A leucine ends the chain of our target, ribosome maturation factor RimM from Corynebacterium efficiens, and two helices of a 76-residue minibinder gather around it. The binder's N-terminal loop lies along another part of the site. Every structure here is computed, and every verdict on binding is drawn from those structures, with nothing measured.

Target sequence: MTTELQIGRVIKSHGIRGEVVVEVTTDDPDIRYAPGEVLHGRQTGREHTLTIDTARAHQGRLLIKFEEIPDRTAADSLRGTRFFAPPLEREDDEEGFYDHELEGLRIIHDGADIGVVTGVMHGPAGEILEVELTSGKEVLIPFVHAIVPEVDLEAGTATITPPDGLLDL

Starting binder: QKIRIWDEDIPAERLFQAAFYKIVEYGKEFKNGKISEKEYYERTNKMVDNMDVTEEEKQDYYKIIDRVLEVAKKNQ

Co-folded model of the target and the binder:
Amino acid sequence: MTTELQIGRVIKSHGIRGEVVVEVTTDDPDIRYAPGEVLHGRQTGREHTLTIDTARAHQGRLLIKFEEIPDRTAADSLRGTRFFAPPLEREDDEEGFYDHELEGLRIIHDGADIGVVTGVMHGPAGEILEVELTSGKEVLIPFVHAIVPEVDLEAGTATITPPDGLLDL
Amino acid sequence: QKIRIWDEDIPAERLFQAAFYKIVEYGKEFKNGKISEKEYYERTNKMVDNMDVTEEEKQDYYKIIDRVLEVAKKNQ
Repeated sequence: MTTELQIGRVIKSHGIRGEVVVEVTTDDPDIRYAPGEVLHGRQTGREHTLTIDTARAHQGRLLIKFEEIPDRTAADSLRGTRFFAPPLEREDDEEGFYDHELEGLRIIHDGADIGVVTGVMHGPAGEILEVELTSGKEVLIPFVHAIVPEVDLEAGTATITPPDGLLDL
Repeated sequence: QKIRIWDEDIPAERLFQAAFYKIVEYGKEFKNGKISEKEYYERTNKMVDNMDVTEEEKQDYYKIIDRVLEVAKKNQ
């Protein structure tokens, strides 16, 4: 059986309709906090089973409405609750990448090979690919799904859909 | 360390992307002779100093600012 991972913590209530502010401690918040997901929470002396109704971004954290929590009084009672979940089954075939797996990938833009990933740099909310274009120029590509929708390690490629002007640095 | 591709719906990622694009635009202005290196740093640092982000995050932005200018110089 798998161990449980902490995926977040309730900071405080928000509003009067039972919403809570949750500090996220997982790399997979879109999966963990999707509508309909059932969370298992632990609080001093209490356990909870809570179903996500809605979750949305809120000042660097998540604003969550649970089906079971109808008002502020109930939401206040959740302060300090920590949520746990087993590792995702996808951990063995996880879509994440190591830096060395990204270095050397050919960059495909509009179906054409335009360059190669030469490195990866750390950003405040994600990674940036360092890319040498076939022209010899260098560009910096944010490693996010909207700009890099596909990475194919078997083919050795990464496909990009950059906004206008990003490649002109 | 393992990197994951994730959705742009997370506000911190959207703030990062917007700031990054602005830094790149200033880098292009430098490369094209529209602003000096001093002006590049003044504008990019002012932007980051006014952002509602942690001091640790600001340090990451300063590193990005340096790197973007380095690339712009290389591409001139």

Each step is compared with the baseline, the best design so far.

What does V71R do in the binder's third helix?

Result: Predicted binding is about the same, so the baseline stays. Binder Val71 rests against target Glu138, Leu140 and Leu169. Arginine keeps these contacts and adds salt bridges to Glu130 and Glu138, but the pose shifts and the binder's loop loses some contacts, which may offset the gain.

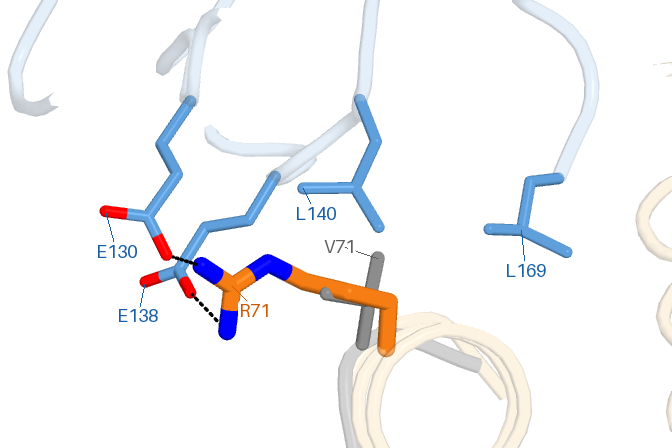
V71R, with the old side chain in gray, the new one in orange, and target Glu130, Glu138, Leu140 and Leu169 in blue. Throughout, dashed lines are the polar contacts of just the one model drawn; the text counts only contacts that most of the models share.

How does I5H + K28N fare, in the loop and first helix?

Result: The pair is predicted to be tolerated, without gain, and is set aside. Binder His5 keeps isoleucine's place against target Phe97, Phe143, Val144 and His145 and hydrogen-bonds to the Val148 backbone. Binder Asn28 still meets target Leu169 but loses lysine's contact with Asp168 and its bond to the Gly165 backbone.

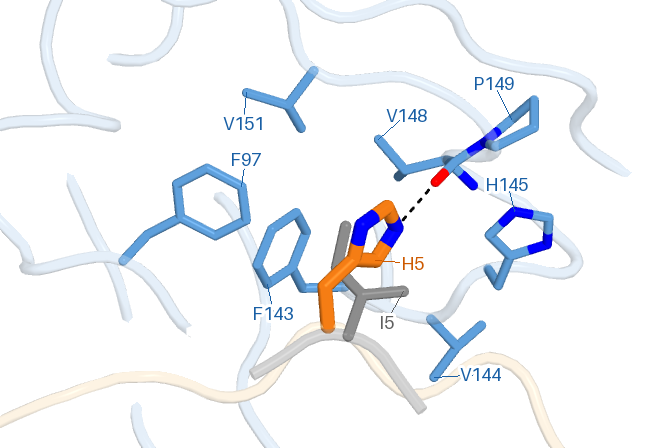
I5H among target Phe97, Phe143, Val144, His145 and Val148.

What comes of adding aromatic rings to the loop with K2Y + D7F?

Result: The variant scores about level with the baseline, which stands. Binder Tyr2 lies along target Gly96, Phe97 and Tyr98 as lysine does, but without the salt bridge to Glu94. Binder Asp7 has no steady partner, whereas Phe7 reaches target Glu95 and His145. New contact does not guarantee a net gain.

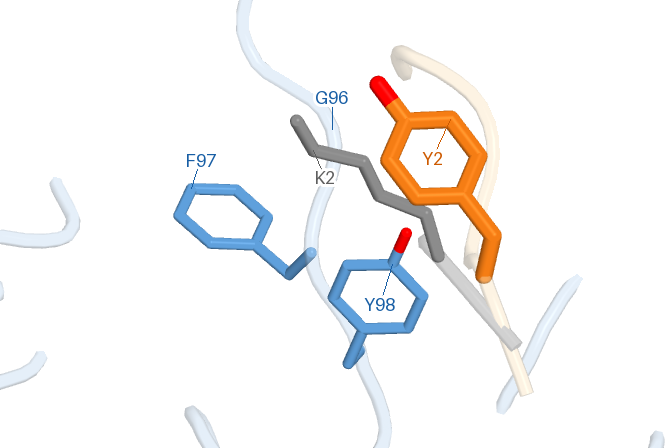
K2Y beside target Gly96, Phe97 and Tyr98, with the old binder overlaid on the new pose.

What happens when W6A shrinks a loop side chain?

Result: Predicted binding is stronger, and this becomes the baseline. Binder Trp6 leans on target Ala125 and Gly126. Ala6 instead touches target Val144 and forms backbone-to-backbone hydrogen bonds with Phe143 and His145, while binder Glu13 now meets target Ala125. The bulky ring probably keeps the two main chains from pairing.

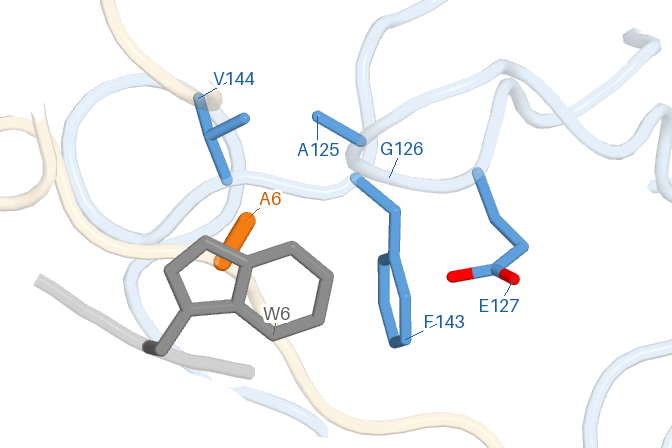
W6A with target Ala125, Gly126, Phe143 and Val144.

Where does R67E + N75S, in the third helix, take us?

Result: Predicted affinity is far lower, and neither replacement is kept. Binder Arg67 forms salt bridges with target Glu130 and Glu138, and Glu67 puts a negative charge beside those same acids. Binder Ser75 retains asparagine's hydrogen bond to the backbone of target Leu169, but loses the one to the Glu138 backbone and the contact with Lys137. Charge repulsion is a likely cause, though the replacements are not tested apart.

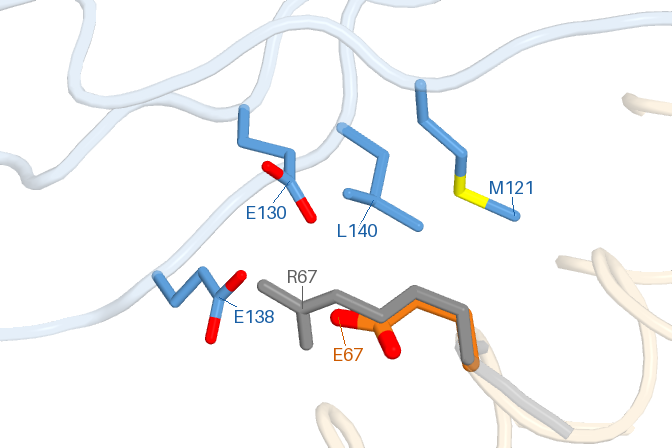
R67E near target Met121, Glu130, Glu138 and Leu140.

What should we expect of I3Q + K31W, in the loop and first helix?

Result: The pair is predicted to be harmful and is dropped. Binder Gln3 keeps the backbone bond to target Phe97 and hydrogen-bonds to Asp99, but lacks isoleucine's nonpolar contacts with Val120 and Phe143. Binder Lys31 bonds to the backbone of target Asp168 and Leu169, whereas Trp31 only grazes Asp168. Neighbors on that helix also lose their hold on the target's tail. Either replacement could be responsible.

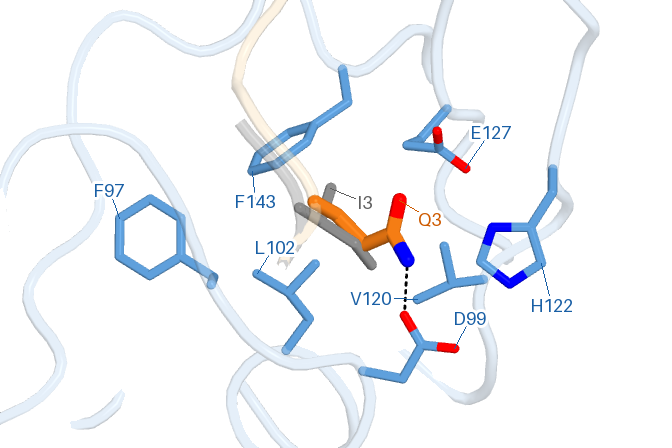
I3Q among target Phe97, Asp99, Leu102, Val120 and Phe143.

How about Q1G + E13W, at the binder's tip and in its first helix?

Result: Predicted affinity hardly moves, and the baseline holds. Binder position 1 only skims target Phe97 and Tyr98 with either residue. Binder Trp13 exchanges glutamate's contact with target Ala125 for the nonpolar Pro142, Val144 and Ile147. The contacts do not explain why this brings no gain.

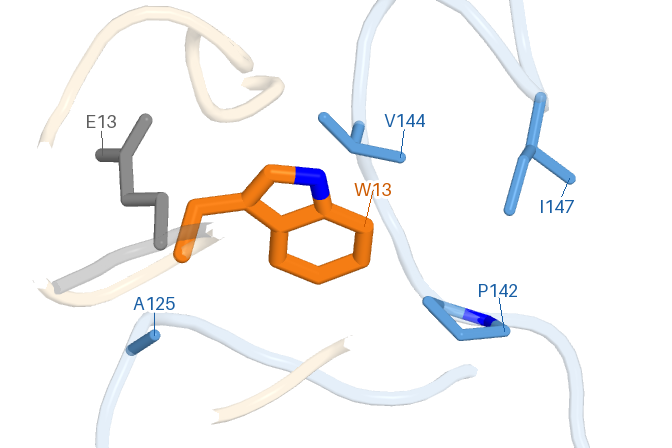
E13W with target Ala125, Pro142, Val144 and Ile147.

And Q1S + Q17L, in the same two regions?

Result: This design scores above the baseline and takes its place. Binder Gln17 touches target Val144, while Leu17 reaches Pro142 as well, and nearby binder Phe20 picks up target Leu166. Binder Ser1 stays at the fringe. Leucine plausibly suits this nonpolar patch better than an amide does, although its share is not isolated.

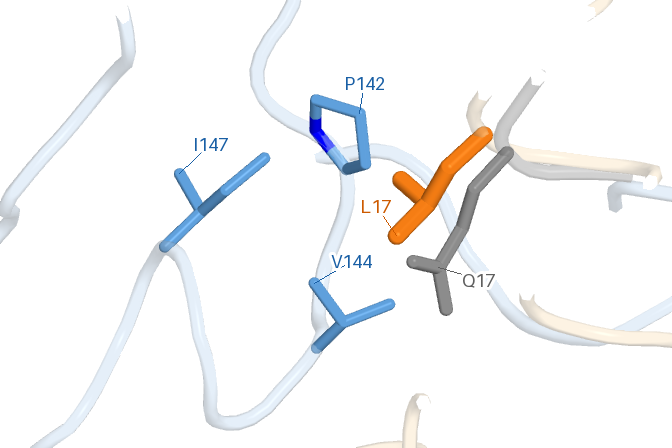
Q17L beside target Pro142, Val144 and Ile147.

What do two loop valines, I3V + A6V, bring?

Result: They are predicted to be harmless but no better, and are not kept. Binder Val3 retains the backbone bond to target Phe97 and contact with Phe143, while losing Asp99, Leu102 and Val120. Binder Val6 preserves alanine's backbone bonds. Modest nonpolar side chains appear sufficient at both positions.

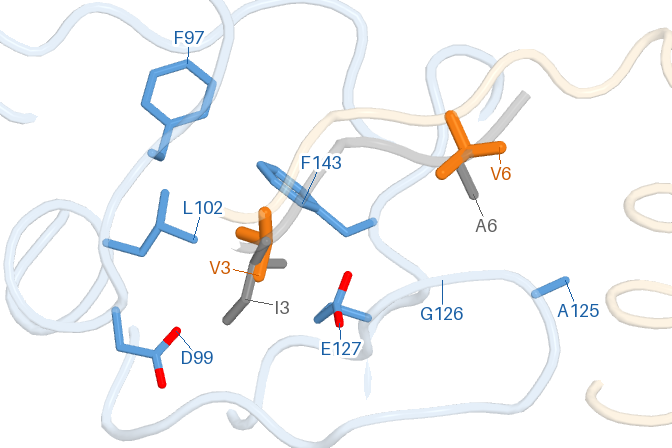
I3V + A6V with target Phe97, Asp99, Leu102, Glu127 and Phe143.

What follows from K63R in the third helix?

Result: Predicted binding is essentially unchanged, and lysine stays. Either residue at binder position 63 merely brushes target Met121, so the exchange probably has little to act on.

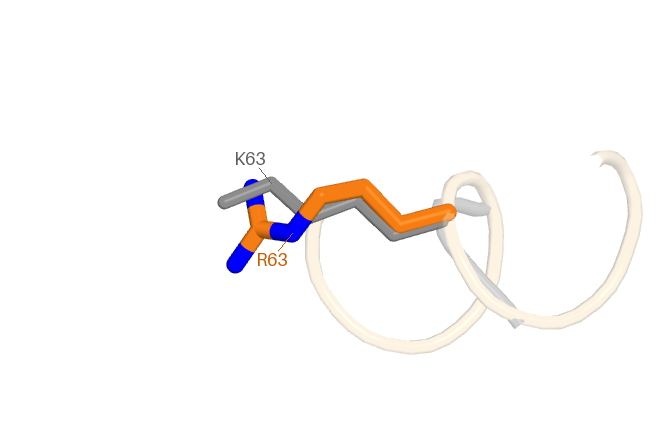
K63R, with no target residue near enough to be drawn.

How does the loop respond to K2F?

Result: The replacement is predicted to be tolerated, leaving the baseline as it is. Binder Lys2 currently forms a salt bridge with target Asp92. Phe2 gives that up but still covers target Gly96, Phe97 and Tyr98, and binder Ser1 gains hydrogen bonds to target Asp99. The charge at position 2 seems dispensable.

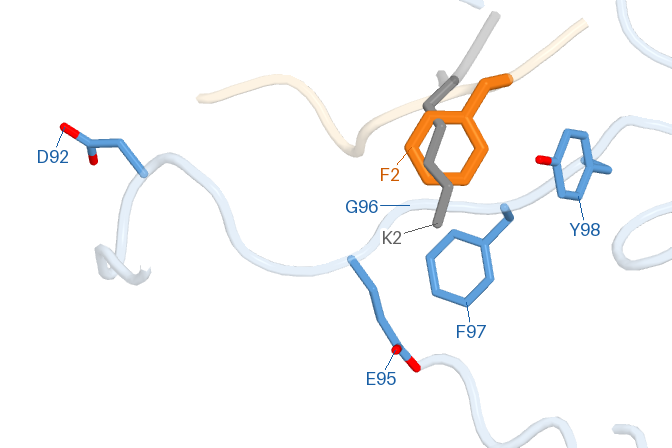
K2F near target Asp92, Gly96, Phe97 and Tyr98.

What does V24Y + K28S do in the first helix?

Result: It scores about even with the baseline and is not adopted. Binder Val24 touches target Leu169, and Tyr24 extends to Leu140 and Leu166, hydrogen-bonding to their backbones. Binder Ser28, however, loses lysine's bond to target Gly165 and scarcely reaches the tail. Gain and loss may cancel.

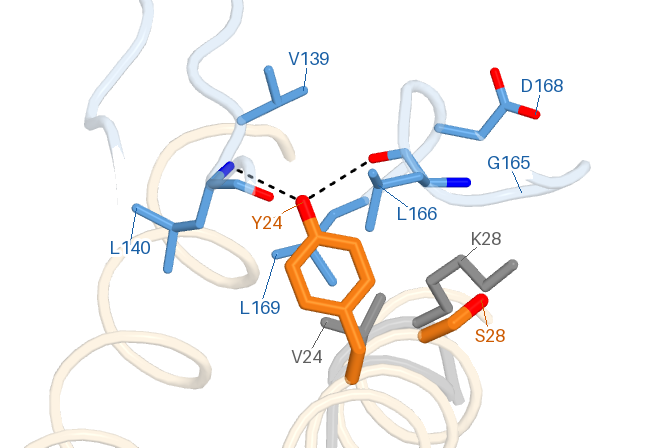
V24Y + K28S with target Leu140, Gly165, Leu166, Asp168 and Leu169.

Where does G27A + K63M, in the first and third helices, leave us?

Result: Predicted affinity is much the same, so neither is carried forward. Before and after, binder position 27 hardly meets target Leu169, and binder position 63 hardly meets target Met121. Both seem peripheral.

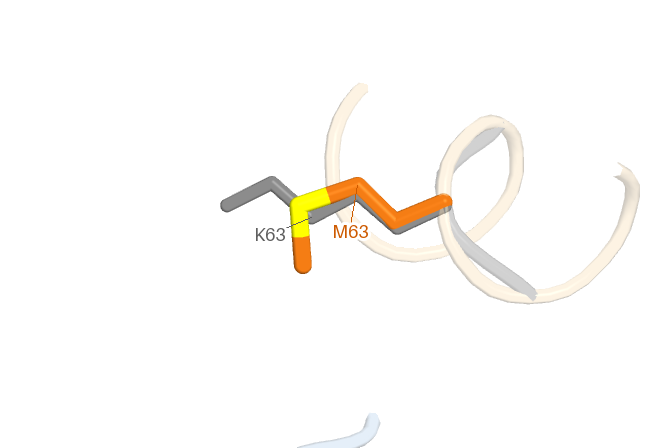
K63M, with the old binder overlaid on the new pose and no target residue close enough to show.

What about phenylalanines in the loop and first helix, I5F + L17F?

Result: Predicted binding is about as strong as before, and the baseline remains. Each ring keeps its predecessor's partners, with binder Phe5 adding target Val148 and binder Phe17 adding target Ile128. Binder Ala6, though, loses its backbone bond to target His145, so extra bulk may come at a cost in main-chain pairing.

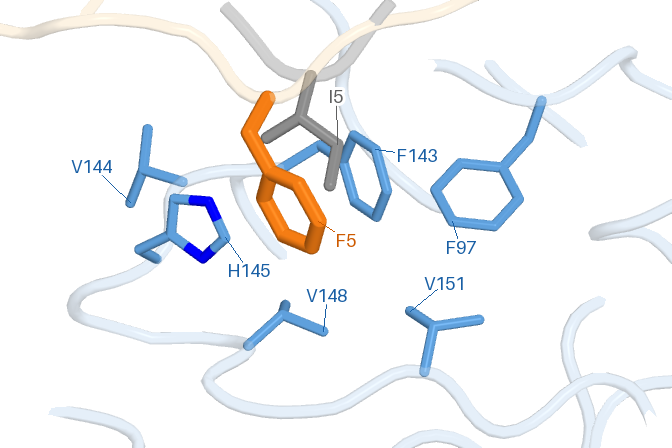
I5F among target Phe97, Phe143, His145 and Val148, with the old binder overlaid on the new pose.

How does R4H + E13V fare, again in the loop and first helix?

Result: The pair is predicted to be advantageous and joins the baseline. Binder His4 trades arginine's salt bridge with target Glu95 for contact with Gly96. Binder Val13 only skims target Ala125 and Val144, where glutamate rests on Ala125. The backbone of binder Ile5 gains a hydrogen bond to target His145, which may mean a better-seated loop, but the contacts explain little and single out neither replacement.

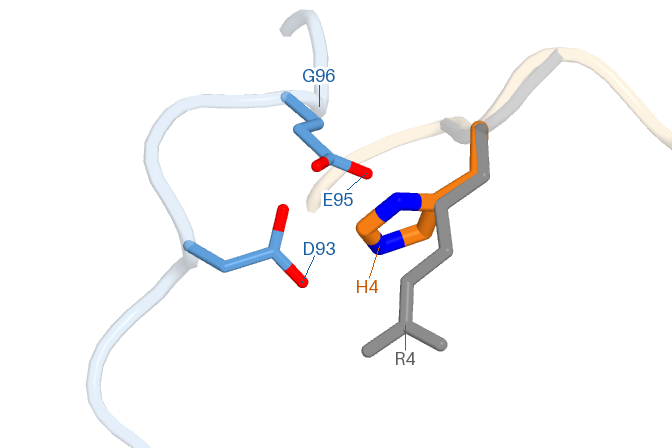
R4H near target Asp93, Glu95 and Gly96.

What does V71R do on this baseline?

Result: Predicted affinity is again about level, and valine stays. Binder Arg71 gains salt bridges to target Glu130 and Glu138 but loses valine's contact with Leu140, while binder Arg67 loses its bridge to target Glu138. The arginines may be competing for the same acids here.

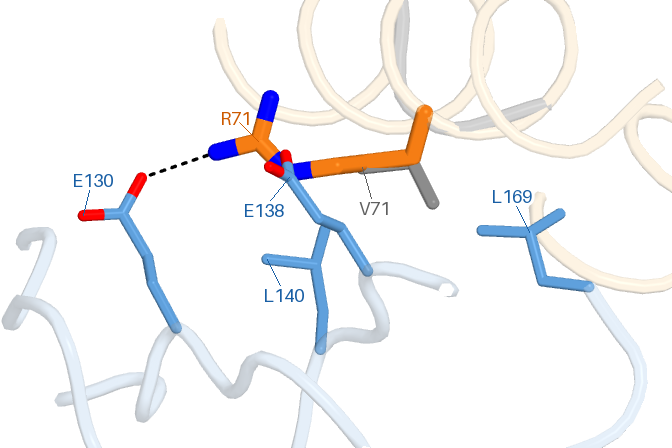
V71R with target Glu130, Glu138, Leu140 and Leu169, the old binder overlaid on the new pose.

And I5H by itself?

Result: It is predicted to be harmless, with no benefit, and is left out. Binder His5 bonds to the backbone of target Val148 but loses isoleucine's contact with Phe97, and the loop gives up hydrogen bonds to target His145 and Ala146. This looks like an even trade.

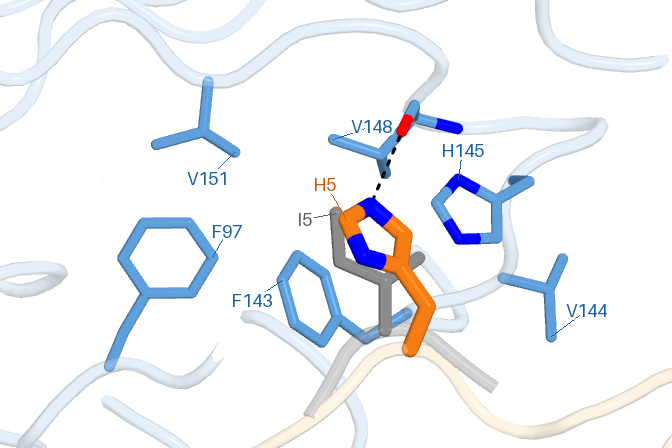
I5H beside target Phe97, Phe143, His145 and Val148.

What does K2Y do alone?

Result: The variant scores close to the baseline and does not displace it. Binder Tyr2 swaps lysine's hydrogen bond to the backbone of target Asp93 for one to that of Gly96, and also reaches Arg90 and Glu91. Every residue tried here covers target Gly96 through Tyr98, which may be why they fare alike.

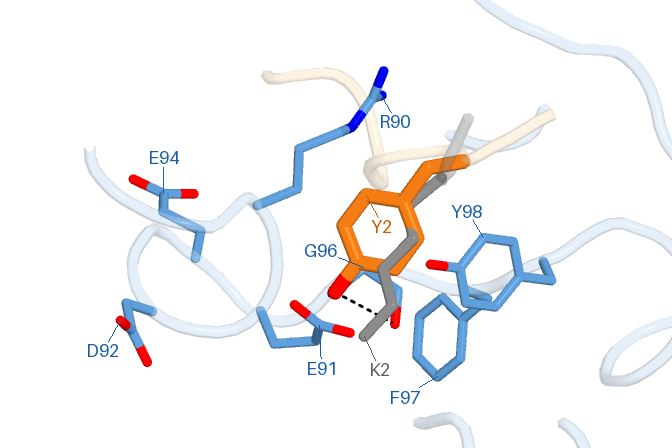
K2Y with target Arg90, Glu91, Gly96, Phe97 and Tyr98.

The best design overall carries Q1S + R4H + W6A + E13V + Q17L. Its predicted binding is far stronger than that of the start, and its interface is modelled with confidence.

Final binder: SKIHIADEDIPAVRLFLAAFYKIVEYGKEFKNGKISEKEYYERTNKMVDNMDVTEEEKQDYYKIIDRVLEVAKKNQ

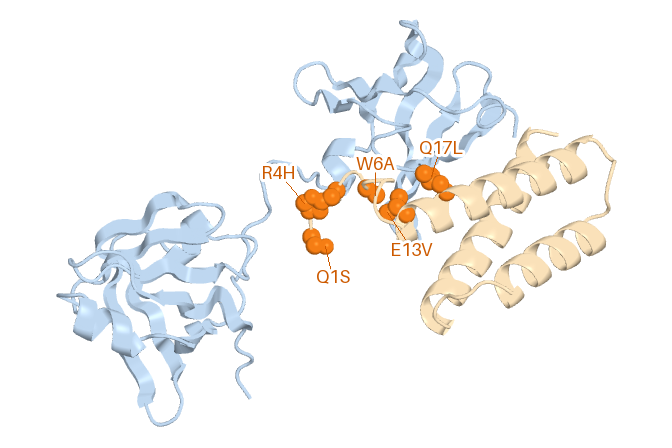
The whole final complex, with the target in pale blue, the binder in pale orange, and side chains that differ from the start as orange spheres.

So what does this target want from a binder? The predictions favor a loop that pairs backbone to backbone, through binder Ile3 with target Phe97 and through binder Ala6 with target Phe143 and His145. Isoleucine or valine serves at binder position 3, and alanine or valine at position 6. Positions 2 and 5 accept several kinds of side chain, while His4 and Val13 are favored as a pair.

On the first helix, they favor a nonpolar face of Phe16, Leu17, Phe20 and Tyr21 over target Ile128, Pro142, Val144 and Leu166, though of these only position 17 is varied. They also favor a positive binder Arg67 beside target Glu130 and Glu138, with hydrogen-bond donors at binder Lys31 and Asn75 holding the target's terminal Leu169.

The predictions argue against tryptophan at binder position 6. On the evidence of paired replacements, they also argue against an acid at 67 with a shortened side chain at 75, and a polar residue at 3 with a bulky ring at 31. Extra rings and salt bridges elsewhere bring no clear predicted gain, often arriving at the expense of contacts already in place.